# Reading a nanobody interface with a 5-oxoprolinase subunit B family protein

The target is a 5-oxoprolinase subunit B family protein from Actinomycetes, possibly just one domain of it.

Target sequence: PEATPDPVVLPVVFDGPDLAEVARLVGLAVPELVRALTAAELTVAFGGFAPGFGYLTGLLPELHVPRRATPRTRVPAGAVALAGEFAGVYPRASPGGWQLVGRTDAVLFDVQREPPALLRPGVPVRFREVS

Starting nanobody: QVQLQESGGGLVQPGGSLRLSCAASGFTVSRSEMGWFRQAPGKEREFVAASSSFDNYINYADSVKGRFTISTDNAKNTVYLQMNSLNSGDTAVYYCAASPVPLPNPGDPGEWAYWGQGTQVTVSS

Computed backbone of the complex, before any changes:
């Protein structure tokens, strides 16, 4: 059988401005939410939006949350975010309404890298909490 | 095969109203994000409105707030754009767009997966 590739492990500081609201929406304390997100076995389903962005699937249904009612005019690069069944990481600053749960310094797209995108369809992904 | 077909465009006097329809096939409006864009001659395609079934999100461009209303009829698999108090700045080809996923930035036309052919709206005296 084919070996399952090792996941891309994204280091995340879970200090996003929507973290507490997401926790409330899903009925968890913030530390429980962080544990659930880091335990999730995610897969890049497809790319889109911007170079380096991947739509990550694999969140338990209990973690599916709506977007913000009012989108932000600027979401910073590296923002780790949730919407519906998906998680994702904003590769560059842009407007957006996904719930921001954290941030990562991972380089999602680098033209000097082969392949340039870190998050490509089929790639397994895990979040890891860092300080 | 995903298809979006707009209808309801036409010639209208300033201050008038039109209702655009976008009939969808090959996917389910009630499980999608739907949007309207417009493009005047010589200009870039610009965001008009979006409605999401994922989270009941609705957003409008500032230039149309209070005058335009996006809505859906899930039984007919159709999205509408009610346009009131039309003025010459609203003259454009109007395009229906769809996404099977919630978009990080729905105002960006490059994020939308499916597009209709467009329907012309002309506001003239």
């Amino acid at each position: 059988p084919e070996a399952t590739p090792d996941p891309v492990v994204l280091p995340v500081v879970f200090d996003g401005p929507d973290l507490a609201e997401v926790a409330r929406l899903v009925g968890l304390a913030v530390p429980e939410l962080v544990r659930a997100l880091t335990a999730a076995e995610l897969t890049v389903a497809f790319g889109g939006f911007a170079p380096g962005f991947g739509y990550l699937t694999g969140l338990l249904p209990e973690l599916h949350v709506p977007r913000r009612a009012t989108p932000r005019t600027r979401v910073p690069a590296g923002a780790v975010a949730l919407a519906g069944e998906f998680a994702g990481v904003y590769p560059r600053a842009s407007p957006g309404g996904w719930q921001l749960v954290g941030r990562t310094d991972a380089v999602l797209f680098d033209v000097q890298r082969e392949p340039p995108a870190l998050l490509r369809p089929g790639v397994p992904v895990r979040f890891r909490e860092v300080s | 095969q995903v298809q979006l077909q707009e209808s309801g465009g036409g010639l209208v006097q300033p201050g008038g109203s039109l209702r655009l329809s976008c009939a969808a096939s090959g996917f389910t409006v009630s499980r999608s994000e739907m949007g309207w864009f417009r493009q005047a001659p010589g200009k870039e395609r610009e965001f008009v409105a979006a409605s999401s079934s994922f989270d009941n999100y609705i957003n409008y461009a500032d230039s149309v707030k209070g005058r335009f209303t996006i809505s859906t009829d899930n039984a007919k698999n159709t999205v509408y754009l009610q346009m009131n108090s039309l003025n010459s700045g609203d003259t454009a080809v109007y395009y229906c767009a769809a996404s099977p996923v919630p978009l990080p930035n729905p105002g960006d036309p490059g994020e939308w997966a499916y597009w209709g052919q467009g329907t012309q709206v002309t506001v003239s005296s």

The target's site combines strand residues, including F46, Y55, F86 and Y90, with loops carrying F49, F53, P66 to P71 and P95 to W98. Numbering is sequential along each chain rather than by an antibody scheme.

All structures and binding changes here come from a model's assessment of predicted interfaces, not from measurement. Each candidate is built on and compared with the working design, the best so far.

## Candidate 1: V101I

Binder V101, in CDR3, rests against target F46, Y55 and F86. How does isoleucine fare?

Prediction: It scores below the working design and is dropped. No reliable pose emerges, but an extra methyl on a chain branched near the backbone may fit poorly among these rings.

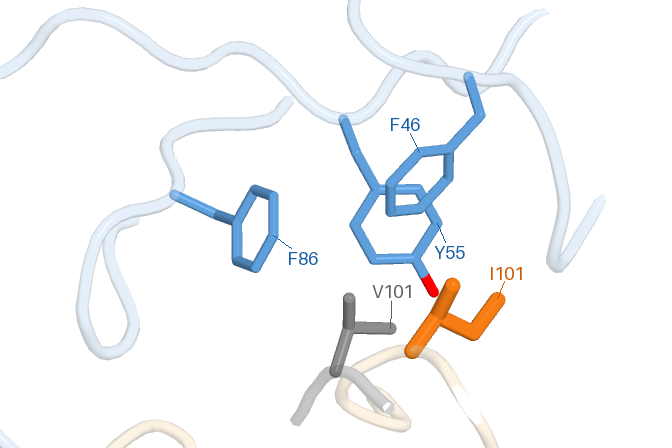
V101I beside target F46, Y55 and F86, with the old side chain gray, the new one orange and target residues blue. Here and below, any dashes link polar atoms that lie close in one sampled model; the text follows the consensus of the predictions, so the two can differ.

## Candidate 2: S52D/L103I

Binder S52 (CDR2) hydrogen-bonds to target R67, as does the backbone of binder L103 (CDR3). What follows from aspartate and isoleucine here?

Prediction: The pair is inferior by the score and is discarded. With the pose uncertain, neither change can be singled out.

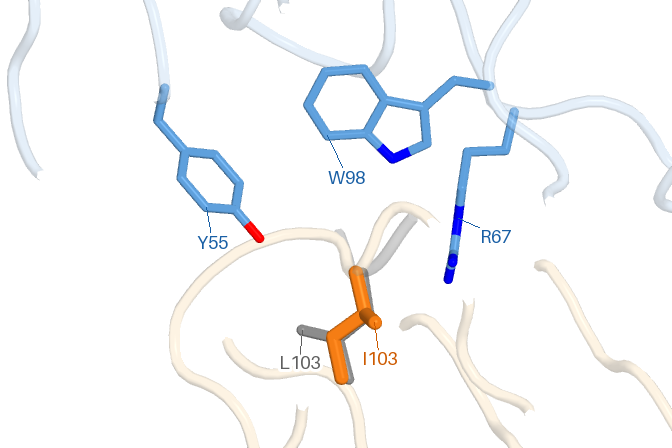
L103I with target Y55, R67 and W98.

## Candidate 3: Y57F/P104V

Binder Y57 (CDR2) lies against target R67 and P71, while binder P104 (CDR3) sits among target F49, F53, Y90 and W98. What happens when one loses its hydroxyl and the other its ring?

Prediction: Predicted affinity increases greatly, and both changes enter the working design. Each keeps the same partners. Valine may suit the aromatic pocket or relax the loop, but the credit cannot be divided.

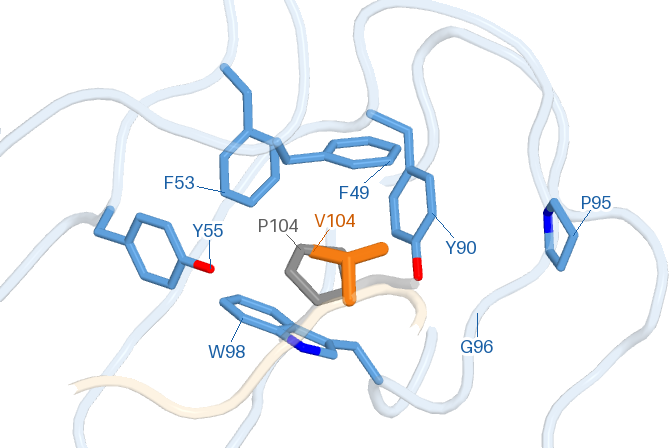
P104V with surrounding target residues, including F49, F53, Y90 and W98.

## Candidate 4: F57L

Binder F57 touches target R67 and P71. Does replacing its ring with leucine matter?

Prediction: The score is about level, so F57 stays. Leucine still meets target R67 and trades P71 for A69, suggesting that nonpolar contact suffices without a ring.

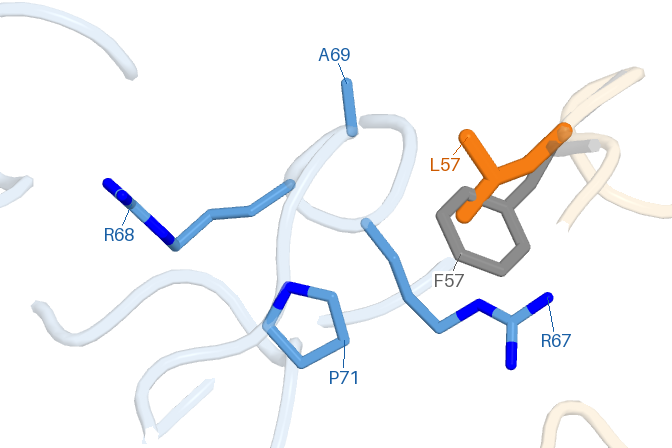
F57L with target R67, R68, A69 and P71.

## Candidate 5: G107Y

Binder G107, in CDR3, has no lasting target contact. What does a tyrosine do here?

Prediction: It is predicted to stabilize the complex and is kept. Y107 reaches target P71, and aromatic rings pack well against proline, so the added surface plausibly explains the gain.

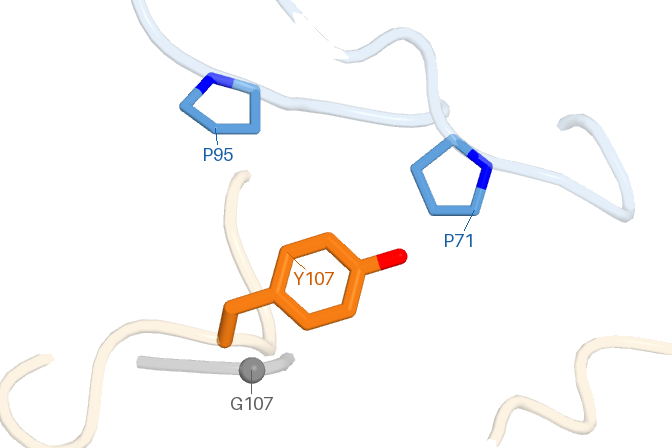
G107Y with target P71 and P95.

## Candidate 6: L103D/V104T

Binder L103 makes backbone hydrogen bonds to target R67 and W98, and binder V104 occupies the aromatic pocket. How do two polar replacements compare?

Prediction: They score far below the working design and are rejected. No dependable pose results. Burying a charge or a hydroxyl near the target's rings could be costly, though either change might be responsible.

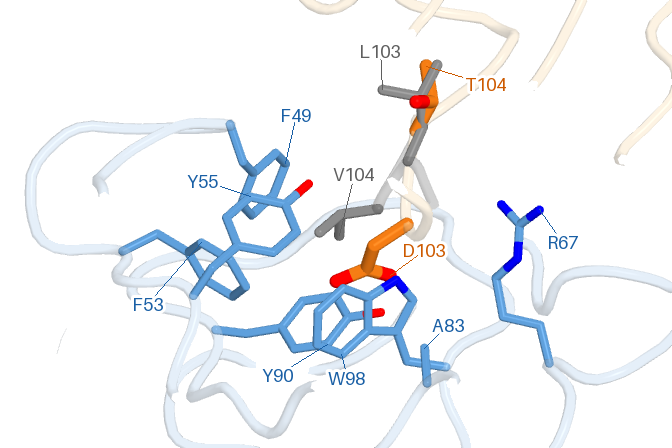
L103D/V104T laid onto the earlier design's pose, with target residues including F49, R67 and W98.

## Candidate 7: E33Q/E111L

Binder E33 (CDR1) forms a salt bridge with target R67, and binder E111 (CDR3) leans on target F49. What if both lose their charge?

Prediction: Predicted affinity decreases sharply, and both glutamates stay. The model finds no convincing pose. Glutamine cannot form a salt bridge, a plausible cause, but E111L may also contribute.

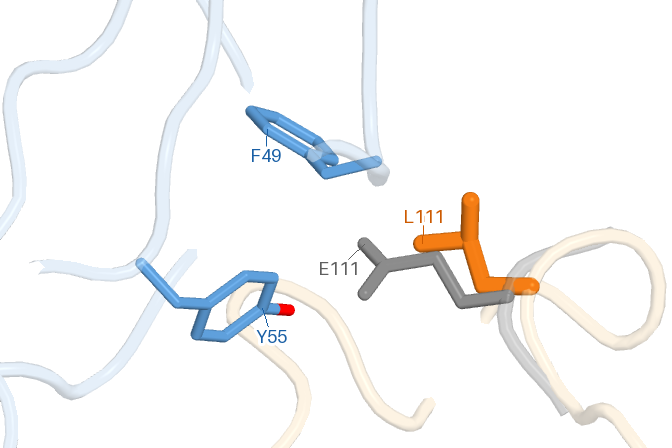
E111L with target F49 and Y55.

## Candidate 8: V104A

Binder V104 contacts target F49, F53, Y90 and W98. What is the effect of shortening it to alanine?

Prediction: The change is predicted to destabilize the complex severely and is dropped. The pose is unresolved, but removing two methyl groups probably leaves the pocket underfilled.

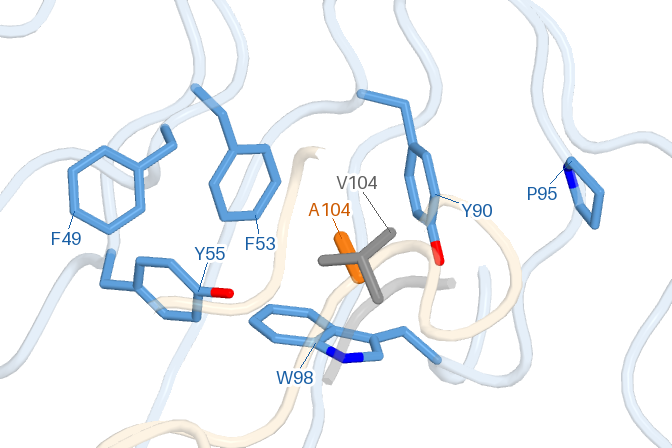
V104A with nearby target residues, including F49, F53, Y90 and W98.

## Candidate 9: D55E/N59Y

In CDR2, binder D55 packs against target P66 and R67, forming a salt bridge with R67 and a hydrogen bond to its backbone. Binder N59 only grazes target A69 and P71. How do larger residues fare?

Prediction: This candidate is far inferior by the score and is set aside. Yet E55 keeps the aspartate's interactions, while Y59 hydrogen-bonds to target R67 and packs on it and A69. Binder F57, P102 and V104 also gain contacts, so the contacts leave the loss unexplained.

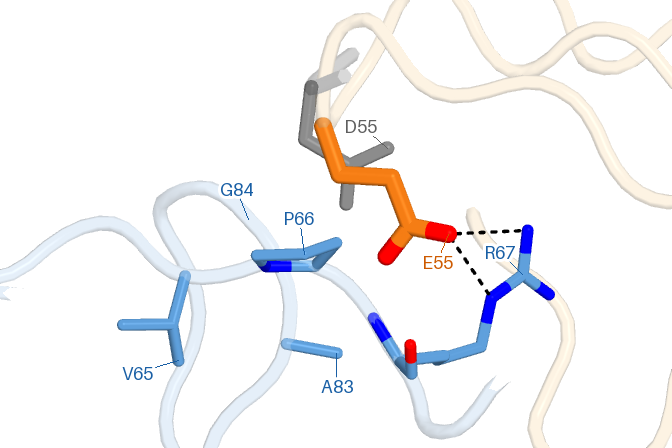
D55E, with the old binder laid onto the new pose, near target V65, P66, R67, A83 and G84.

## Candidate 10: E33R

Binder E33 pairs with target R67. What does reversing its charge do?

Prediction: The candidate scores far below the working design, so E33 remains. No trustworthy pose appears; presumably repulsion between two arginines replaces the salt bridge.

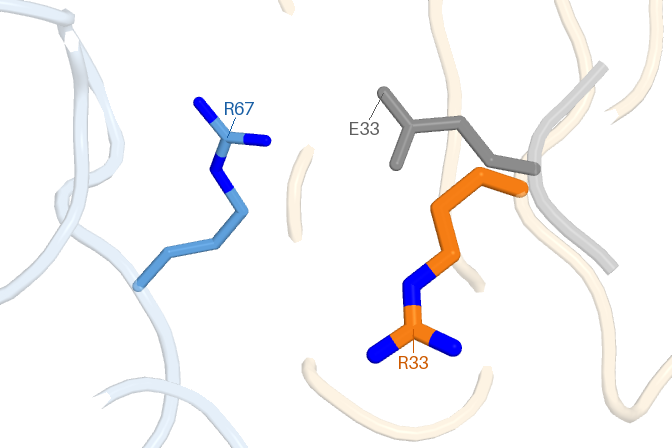
E33R with target R67.

## Candidate 11: L103T

Binder L103 holds target R67 and W98 through its backbone. How does threonine compare?

Prediction: Predicted affinity increases, and T103 is carried forward. The same backbone bonds persist, so the contacts do not explain the gain. A small, neutral, polar side chain may sit more comfortably beside the arginine.

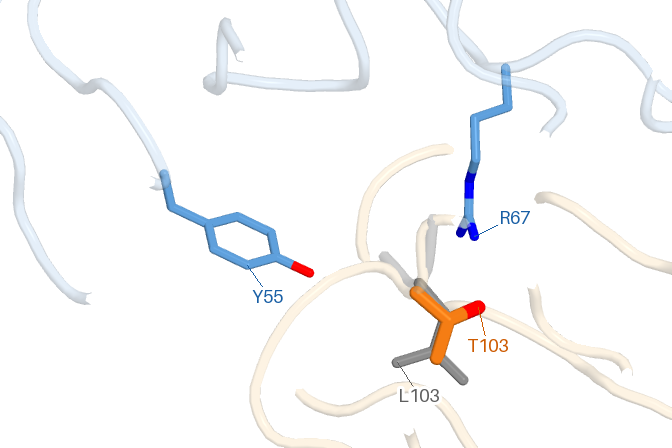
L103T with target Y55 and R67.

## Candidate 12: D55N

Binder D55 touches target P66 and engages both the charge and backbone of target R67. What happens with its neutral counterpart?

Prediction: Asparagine is predicted to destabilize the complex greatly and is not kept. The pose is uncertain, but since the two residues are similar in size, the lost charge is the likely cause.

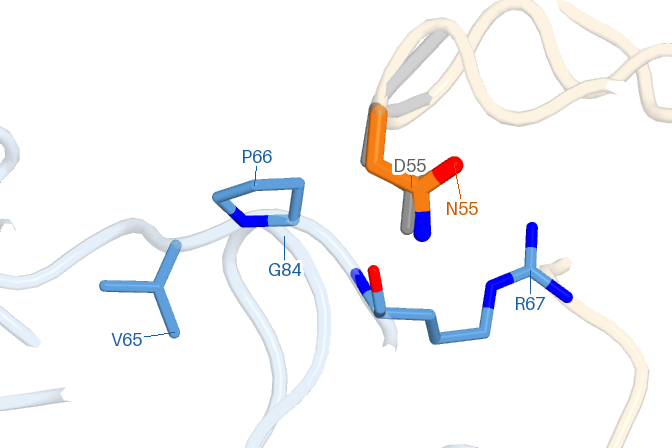
D55N laid onto the earlier design's pose, with target V65, P66, R67 and G84.

## Candidate 13: V101L/W112Y

Binder V101 now touches target F46 and Y55, while binder W112, also in CDR3, makes no sustained contact. How do leucine and tyrosine perform?

Prediction: The pair is superior by the score and joins the working design. L101 reaches target F86 as well, while Y112 stays off the interface. Leucine branches farther out than isoleucine and may fit these rings better, although an indirect effect of Y112 cannot be excluded.

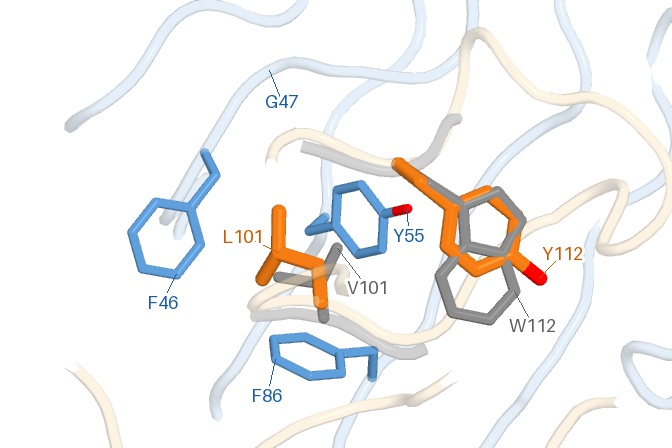
V101L/W112Y with target F46, G47, Y55 and F86.

## Candidate 14: E33Y/V104L

Binder E33 bridges to target R67, and binder V104 nestles among target F49, F53, Y90 and W98. What does added bulk at both positions bring?

Prediction: Predicted affinity decreases, and neither change is kept. Y33 packs on target R67 without a salt bridge; L104 loses target F49 but gains a backbone hydrogen bond to Y90. Binder D55 and T103 lose some R67 contacts, though T103 forms another. Either change could have disturbed this network.

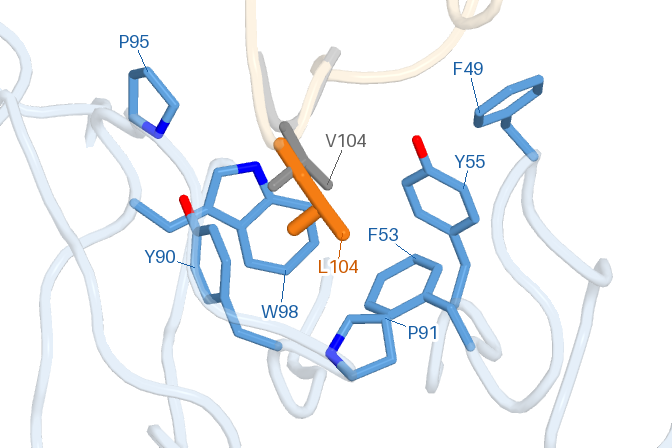
V104L with surrounding target residues, including F49, F53, Y90 and W98.

## Candidate 15: P109A

Binder P109, in CDR3, has no persistent target contact. Does alanine alter anything?

Prediction: The score is essentially unchanged, and P109 stays. Alanine makes no lasting contact either, and the loop apparently tolerates losing this proline.

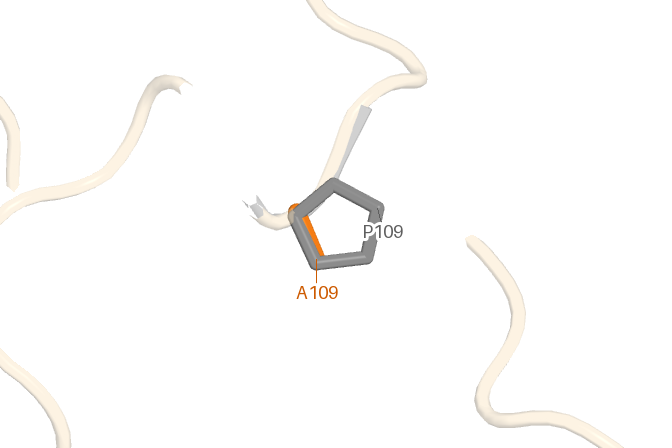
P109A, with no target residue close enough to be drawn.

## Candidate 16: F54L/T103R

Binder F54 (CDR2) brushes target G84, and the backbone of binder T103 bonds to target R67 and W98. What comes of leucine and arginine here?

Prediction: The pair scores far below the working design and is discarded. L54 has no stable contact. R103 keeps the backbone bonds and adds a hydrogen bond to target Y55, but binder S52 loses its bond to target R67. A positive charge near R67 may be unfavorable, though the changes are not separated.

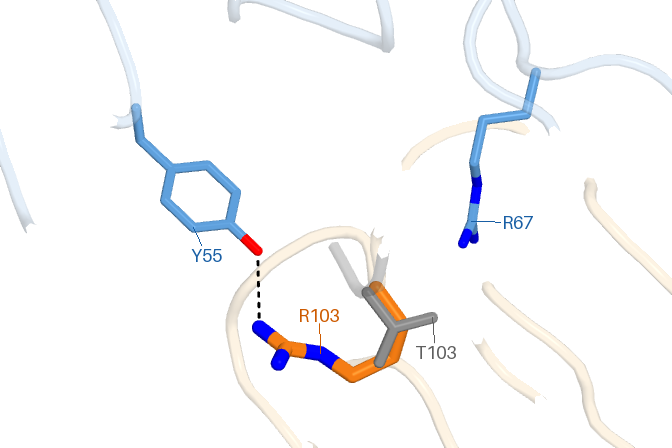
T103R with target Y55 and R67.

## Candidate 17: S32A

Binder S32, in CDR1, makes no regular target contact. What does removing its hydroxyl do?

Prediction: Predicted affinity holds about steady, so S32 remains. A32 also stays clear of the target, and a new hydrogen bond from binder T103 to target R67 brings no evident benefit.

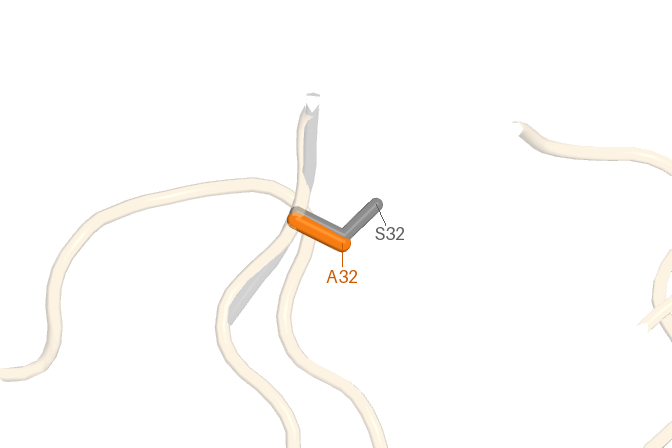
S32A, with no target residue near enough to be drawn.

## The final design

Candidate 13 is the best overall. It carries Y57F/V101L/L103T/P104V/G107Y/W112Y, scores far above the starting nanobody and has a confidently predicted interface.

Final sequence: QVQLQESGGGLVQPGGSLRLSCAASGFTVSRSEMGWFRQAPGKEREFVAASSSFDNFINYADSVKGRFTISTDNAKNTVYLQMNSLNSGDTAVYYCAASPLPTVNPYDPGEYAYWGQGTQVTVSS

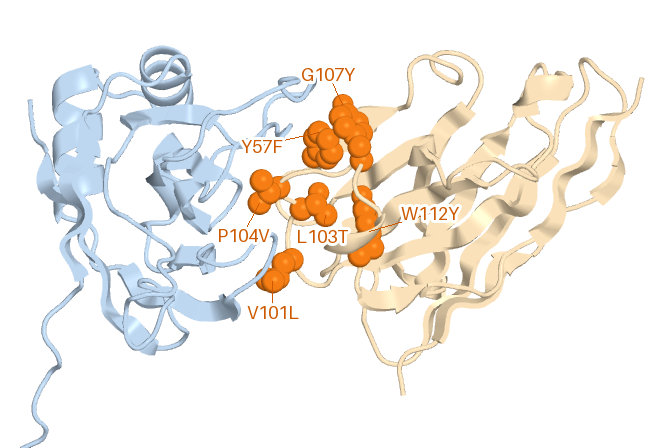
The whole final complex, with the target pale blue, the binder pale orange and side chains that differ from the start as orange spheres.

## What this target wants from a binder

The predictions favor a negatively charged surround for target R67: glutamate at binder position 33 and aspartate at 55, supported by a hydrogen bond from S52. Every candidate that removes either charge scores lower.

On the target's aromatic surface, they favor closely fitted nonpolar side chains. The best design places binder L101 against target F46, Y55 and F86, with binder P102 alongside, and binder V104 among target F49, F53, Y90 and W98. Between them, threonine is preferred at binder 103, whose backbone bonds to target R67 and W98. At the edge, binder Y107 covers target P71 and P95, and binder 57 accepts phenylalanine or leucine.

The predictions argue against isoleucine at binder 101, alanine at 104, arginine at 33 and asparagine at 55. Charged residues at 103, and threonine or leucine at 104, also look unfavorable, although they appear only in paired changes. Alanine at binder 32 or 109 makes little predicted difference, and extra contacts alone do not ensure higher predicted affinity.